Designing a minibinder against a Treponema pyridoxamine 5'-phosphate oxidase family protein

A phenylalanine set between a proline and a glycine marks a loop in the target, a pyridoxamine 5'-phosphate oxidase family protein from Treponema. The site also takes in a strand, short stretches of helix and several lysines and arginines. The binder is a helical protein of 93 residues.

Target sequence: MSKLLDSIKKTGVFFVATADGNEPHVRPFGAVEEIDGKIYLVTGNKKAVFRQFIANPKIEFAGIYEDGSWIRVSGRVRRTDDIKLKEKYLELRPTLQKIYKADDGIFEVFELVEPVGYIYSGTNVTKIEG

Starting binder sequence: MKTLKEELEEILKLLEANEDNPKKITKEIEEMFDRLIDAFFDEYPDDGGDDSEIAEIFEDLLNAKDQFEDNGGSKRALKVVKFVAEDFLDLLD

Backbone model:
Amino acid sequence: MSKLLDSIKKTGVFFVATADGNEPHVRPFGAVEEIDGKIYLVTGNKKAVFRQFIANPKIEFAGIYEDGSWIRVSGRVRRTDDIKLKEKYLELRPTLQKIYKADDGIFEVFELVEPVGYIYSGTNVTKIEG
Amino acid sequence: MKTLKEELEEILKLLEANEDNPKKITKEIEEMFDRLIDAFFDEYPDDGGDDSEIAEIFEDLLNAKDQFEDNGGSKRALKVVKFVAEDFLDLLD
Repeated sequence: MSKLLDSIKKTGVFFVATADGNEPHVRPFGAVEEIDGKIYLVTGNKKAVFRQFIANPKIEFAGIYEDGSWIRVSGRVRRTDDIKLKEKYLELRPTLQKIYKADDGIFEVFELVEPVGYIYSGTNVTKIEG
Repeated sequence: MKTLKEELEEILKLLEANEDNPKKITKEIEEMFDRLIDAFFDEYPDDGGDDSEIAEIFEDLLNAKDQFEDNGGSKRALKVVKFVAEDFLDLLD
């Protein structure tokens, strides 16, 4: 698991920000995975977050650690079109198979492109690389 | 054959019983959520992909569970699962 994804997951509670025009939205995000060195997010294409990803791919993760330090990860999402990747994702997350199928025309996998992370601890800022 | 409400209540009992050591239940919670998902679609077959209030809180609960499992079961992650499950249960009332 990349240092970047591991740092996000270690918060235990993190949110993903998206834009709907000038309106920000944040929500918890699950099922974030690393496959072959790349970080992916998933959703269904009937959901608002899908439409937001398509309209403006810039996103940001934020979470806080037990000691009060916190992390931001910025990047862009890029829609994939790869049935083998969808199949791999469902193998890694069997619970998603109760909701989606790789070929259902609904399940969407997005790559997190050019992610840059920073951890803030007091006056210290540490850059996190993939 | 438990209802969605009954599955939520069992999940809450598990969470409340393990607030001090939630790492112990990361595997058990996965199994309970498998049953929860089955119960959800049994009662709401058309609601799983839409932006309805019931579909949104269901998704929030699944996301919280994923974060709890992925983190290895921290107390903060457990609290989020519990709060969302309580809100979901309130919505069903």

All structures and all shifts in binding described here come from computation, and none has been checked by experiment. Each step makes one edit to the baseline, meaning the best design so far.

The first step changes D to N at position 51, in a binder loop. The aspartate forms a salt bridge with target R51 and a hydrogen bond to the backbone of target A48. The variant scores about level with the baseline and is set aside. The asparagine makes no lasting contact, while target K47 trades its salt bridge with binder E59 for one with binder D47. Such rearrangement may make the charge at position 51 dispensable.

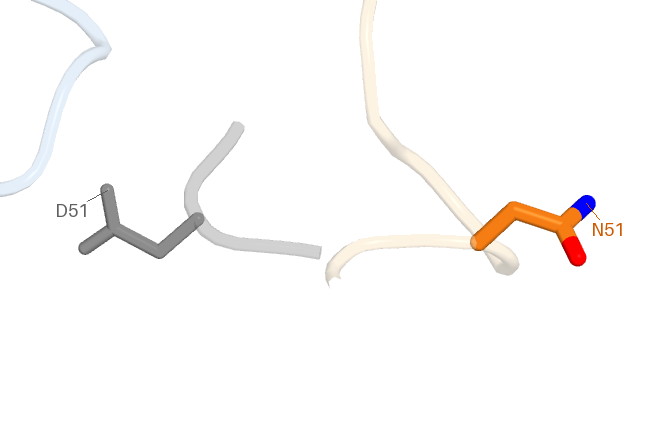
D to N at position 51, with the old binder laid onto the new pose, the old side chain gray and the new one orange; target residues, blue in close-ups, are too distant to appear here. Each close-up shows one of several predicted models, with close polar atoms joined by dashes; the discussion ignores those that don't recur across predictions.

The next edit is E to N at position 59, in binder helix 3, where the glutamate pairs with target K47. Predicted binding is essentially unchanged, and E59 stays. The asparagine still rests against K47, and binder D50 now meets target K46, which may offset the lost salt bridge.

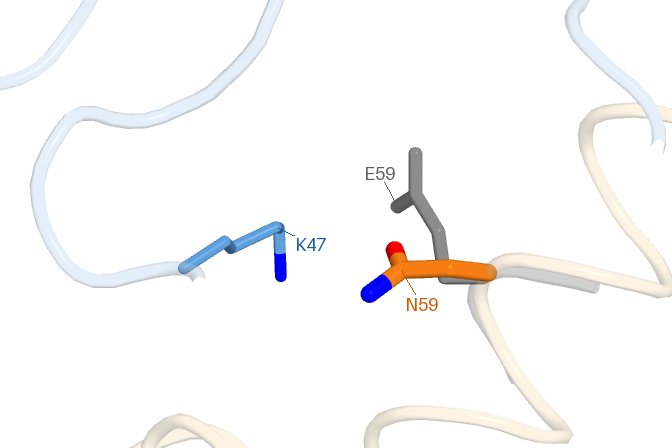
E to N at position 59, with target K47.

Farther along helix 3, binder N71 hydrogen bonds to the backbone of target K9 and K10 and lies against G12. Changing N to E at position 71 is computed to be strongly unfavorable, and the edit is dropped. The variant cannot be placed reliably on the target. An amide can donate hydrogen bonds to backbone carbonyls, whereas a carboxylate cannot and is probably repelled by them.

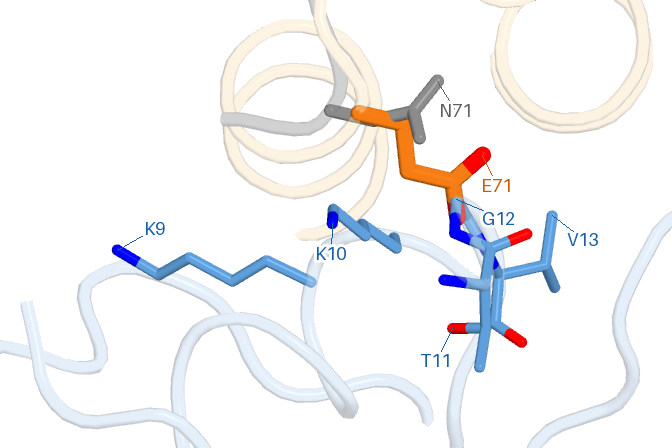
N to E at position 71, with the variant laid onto the earlier pose beside target K9 through V13.

In binder helix 2, E to V at position 30 replaces a glutamate that only grazes target T95. The edit is computed to be neutral and is not kept. Valine makes the same glancing contact, so its nonpolar surface likely finds little to bury against.

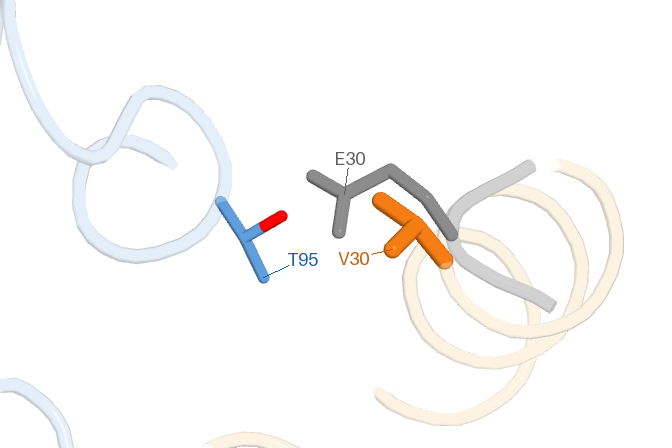
E to V at position 30, with target T95.

The same glutamate, at the fringe of target T95, then undergoes E to Q at position 30. This variant also scores alongside the baseline, which stands. Glutamine just brushes target P94 and T95. With charged, polar and nonpolar residues faring alike, the position appears peripheral.

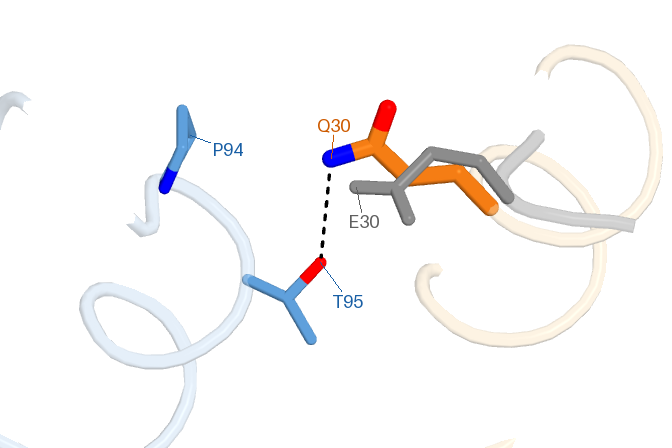
E to Q at position 30, with target P94 and T95.

Binder Q67, in helix 3, hydrogen bonds to the backbone of target F14 and F29 and leans on F14. With Q to H at position 67, the design is predicted to bind much more weakly, so glutamine remains. Histidine loses those bonds and touches target G12 instead. The binder shifts, with its helix 2 giving up contacts to target T95 and K98 and its helix 3 meeting I99 and Y100. The ring probably cannot match the reach and geometry of the amide that links the target's strand and loop.

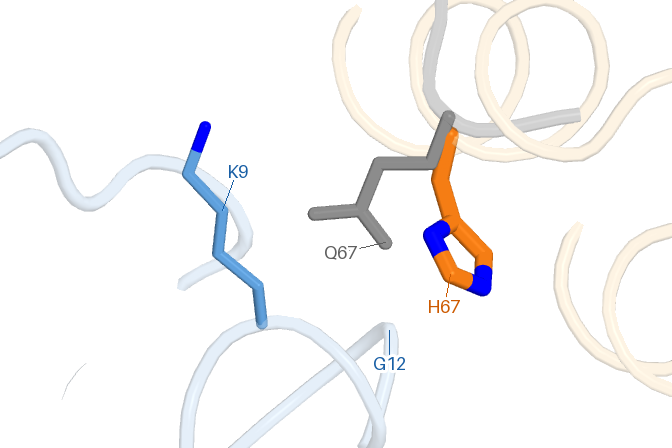
Q to H at position 67, with the old binder laid onto the new pose near target K9 and G12.

The following step makes D to S at position 38, where the helix 2 aspartate forms a salt bridge with target K98. Little change in affinity is expected, and the baseline is retained. Serine hardly reaches K98, suggesting that the salt bridge contributes little, as is common for ion pairs open to water.

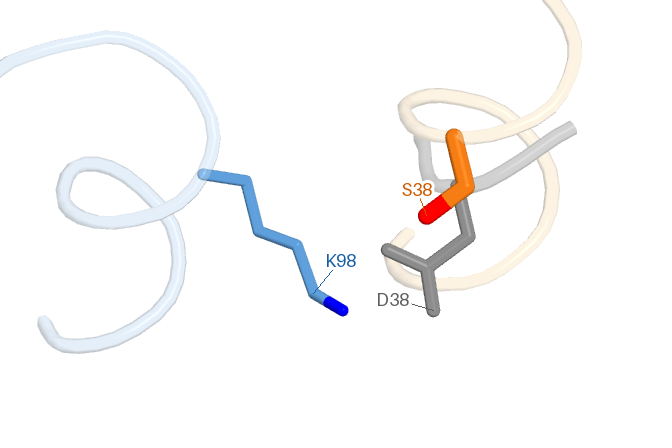
D to S at position 38, with target K98.

That aspartate, again paired with target K98, is next changed from D to Y at position 38. The variant scores far below the baseline and is discarded. No dependable bound arrangement emerges, so there are no new contacts to inspect. Because serine removes the charge without penalty, the bulk of tyrosine is the likelier cause.

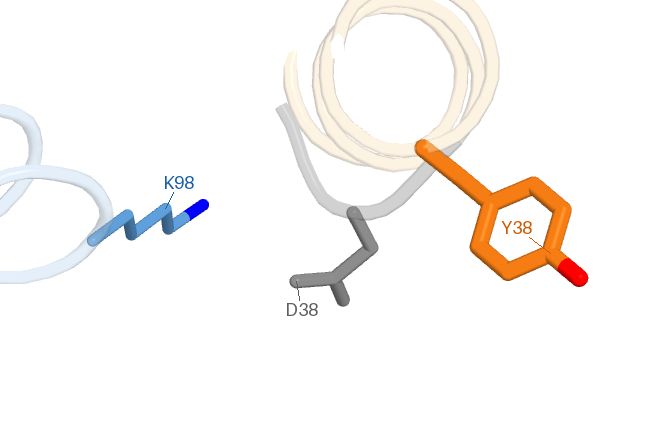
D to Y at position 38, with target K98.

In the loop between binder helices 2 and 3, G to Y at position 49 replaces a glycine in faint contact with target K46 and K47. The edit is expected to enhance affinity and enters the baseline. Tyrosine lies against target I99, Y100 and I106 and hydrogen bonds to the backbone of I99, while binder D51 gains contact with target K47. The ring seems to cover a nonpolar patch beyond the reach of glycine, with the hydrogen bond helping to orient it.

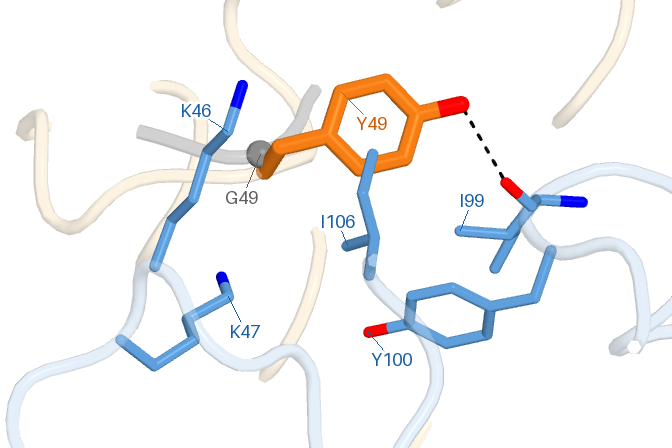
G to Y at position 49, with target K46, K47, I99, Y100 and I106.

With Y49 in place, the next edit is I to Y at position 37, whose isoleucine extends from helix 2 to target T95 and K98. It is expected to reduce affinity sharply and is not adopted. Tyrosine contacts target K98 and I99, binder D34 loses its hydrogen bond to target T95, and K98 switches its salt bridge from binder D38 to D34. The larger side chain may disturb the way helix 2 sits on the target.

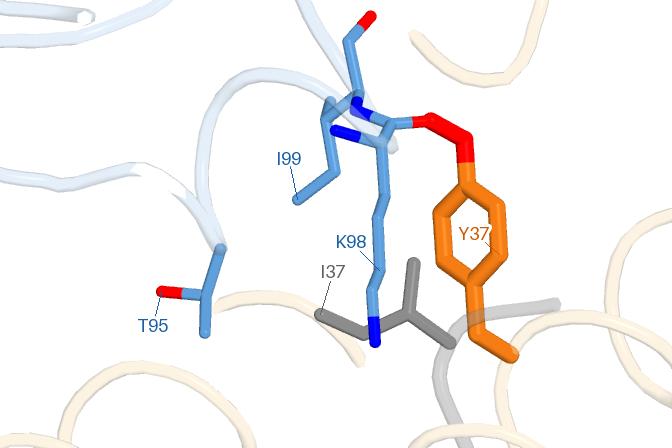
I to Y at position 37, with target T95, K98 and I99.

Binder D66, in helix 3, touches target G30, hydrogen bonds to the backbone of A31 and forms a salt bridge with R93. After D to F at position 66, the design is predicted to bind more tightly, and F66 joins Y49 in the baseline. The ring settles against target G30, A31, T95 and L96. Nearby, binder K65 bonds to target T95 and binder Q67 presses on target F29, though helix 2 loses some contacts. Burying nonpolar surface plausibly outweighs the polar bonds surrendered, since those must compete with water.

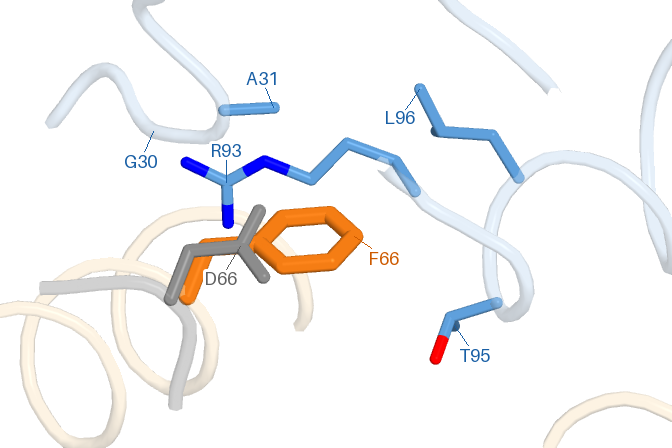
D to F at position 66, with target G30, A31, R93, T95 and L96.

The edit K to R at position 23 concerns a helix 2 lysine with no persistent partner on the target. The variant scores about the same as the baseline, and lysine is kept. Arginine finds no partner either, and preserving the charge away from the interface presumably alters little.

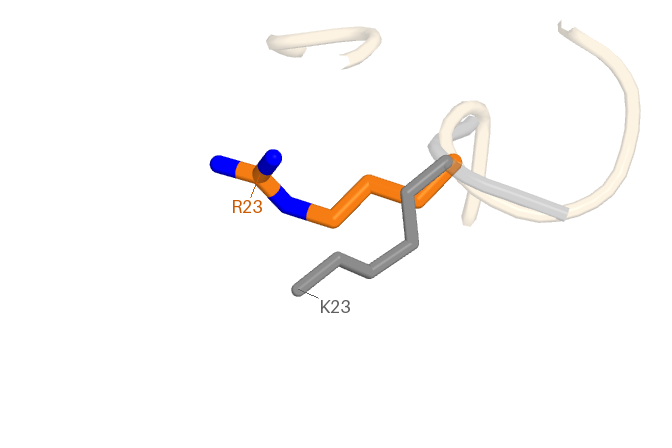
K to R at position 23, with no target residue near enough to show.

Returning to the binder loop, D to V at position 51 replaces an aspartate that now rests on target K47 and still pairs with target R51. The change is computed to be highly unfavorable and is rejected. The binder no longer has a trustworthy placement. Lost charge alone is a doubtful explanation, since asparagine is tolerated, albeit in an earlier baseline. Valine, nonpolar and branched near the backbone, may distort the loop or suit its charged surroundings poorly.

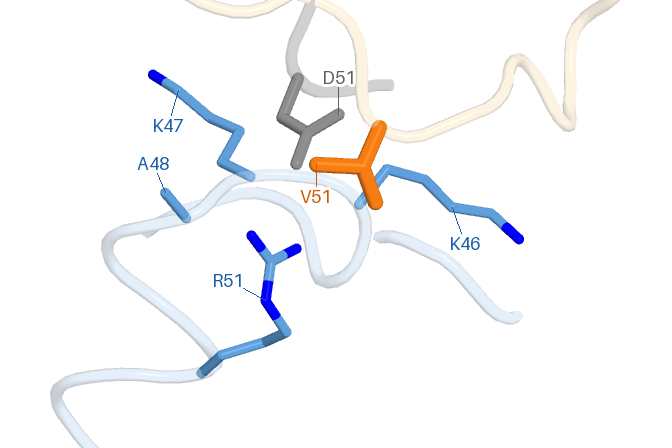
D to V at position 51, with target K46, K47, A48 and R51.

In binder helix 4, A77 lightly touches target G12 and V13. Changing A to G at position 77 leaves predicted binding about where it is, so alanine stays. Glycine keeps the same marginal contacts, implying that the methyl group adds little.

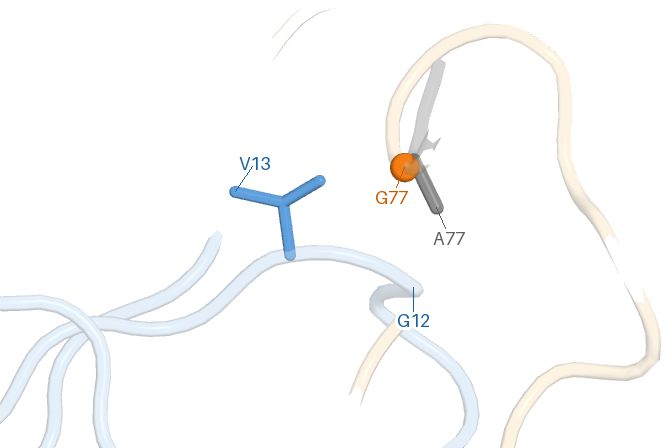
A to G at position 77, with target G12 and V13.

Its helix 4 neighbor R76 hydrogen bonds to the backbone of target T11 and I64 and lies along target I64 and E66. The variant with R to K at position 76 scores below the baseline and is not carried forward. Lysine keeps the backbone bonds but rests on target V13 in place of I64 and E66. It may pay a similar price for confining a long, charged side chain while fitting the surface less well.

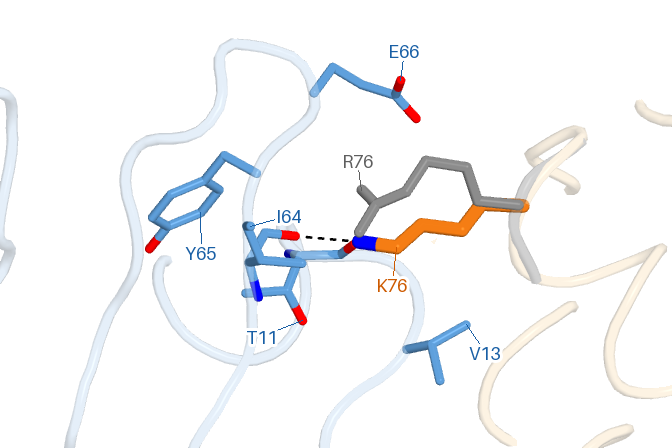
R to K at position 76, with target T11, V13, I64, Y65 and E66.

Another step makes R to A at position 76, starting from the same arginine and its contacts with target T11, I64 and E66. The edit is computed to be favorable and becomes part of the baseline. Alanine sits against target G12 and V13. Binder S74 gains a hydrogen bond to the backbone of target G12, and binder N71 to that of T11, although binder N63 and K65 lose their bonds to target P28 and T95. A small side chain probably lets this end of the binder approach more closely than arginine or lysine allows.

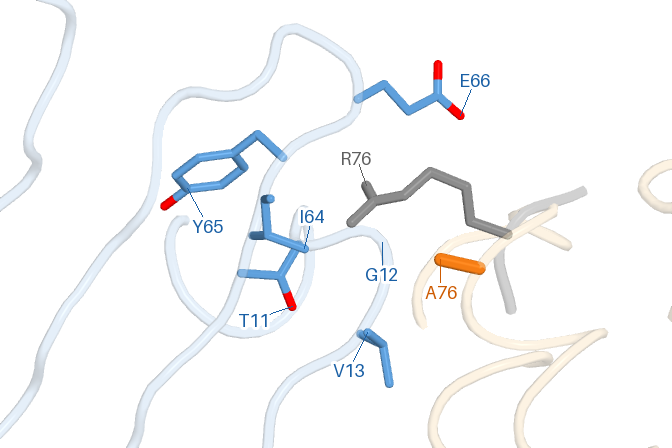
R to A at position 76, with target T11, G12, V13, I64, Y65 and E66.

The best design overall carries Y49, F66 and A76. It scores far above the starting binder, and its interface is modelled with confidence.

Final binder sequence: MKTLKEELEEILKLLEANEDNPKKITKEIEEMFDRLIDAFFDEYPDDGYDDSEIAEIFEDLLNAKFQFEDNGGSKAALKVVKFVAEDFLDLLD

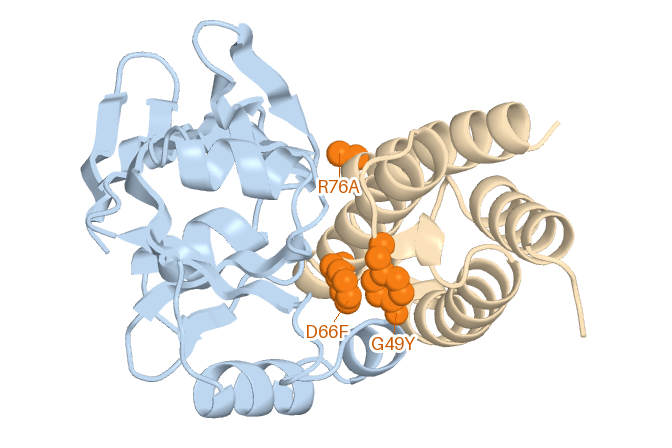
The final complex, with the target pale blue, the binder pale orange and the side chains that differ from the start shown as orange spheres.

The predictions favor a binder that combines hydrogen bonds to the target's backbone with aromatic cover for its nonpolar patches. Amides suit binder positions 67 and 71, the former bonding to target F14 and F29 and the latter to the backbone around T11 and G12. Tyrosine suits binder position 49, against target I99, Y100 and I106, and phenylalanine suits position 66, against target G30, A31, T95 and L96. At binder position 76, facing target G12 and V13, a small side chain is preferred to a long basic one.

The salt bridges from binder positions 38, 51 and 59 each appear replaceable by a small polar residue, and positions 23, 30 and 77 are indifferent to the edits tried. What the predictions advise against is tyrosine's bulk at binder positions 37 and 38 beside target K98, a branched nonpolar residue at loop position 51, and the loss of the amides to histidine at 67 or glutamate at 71.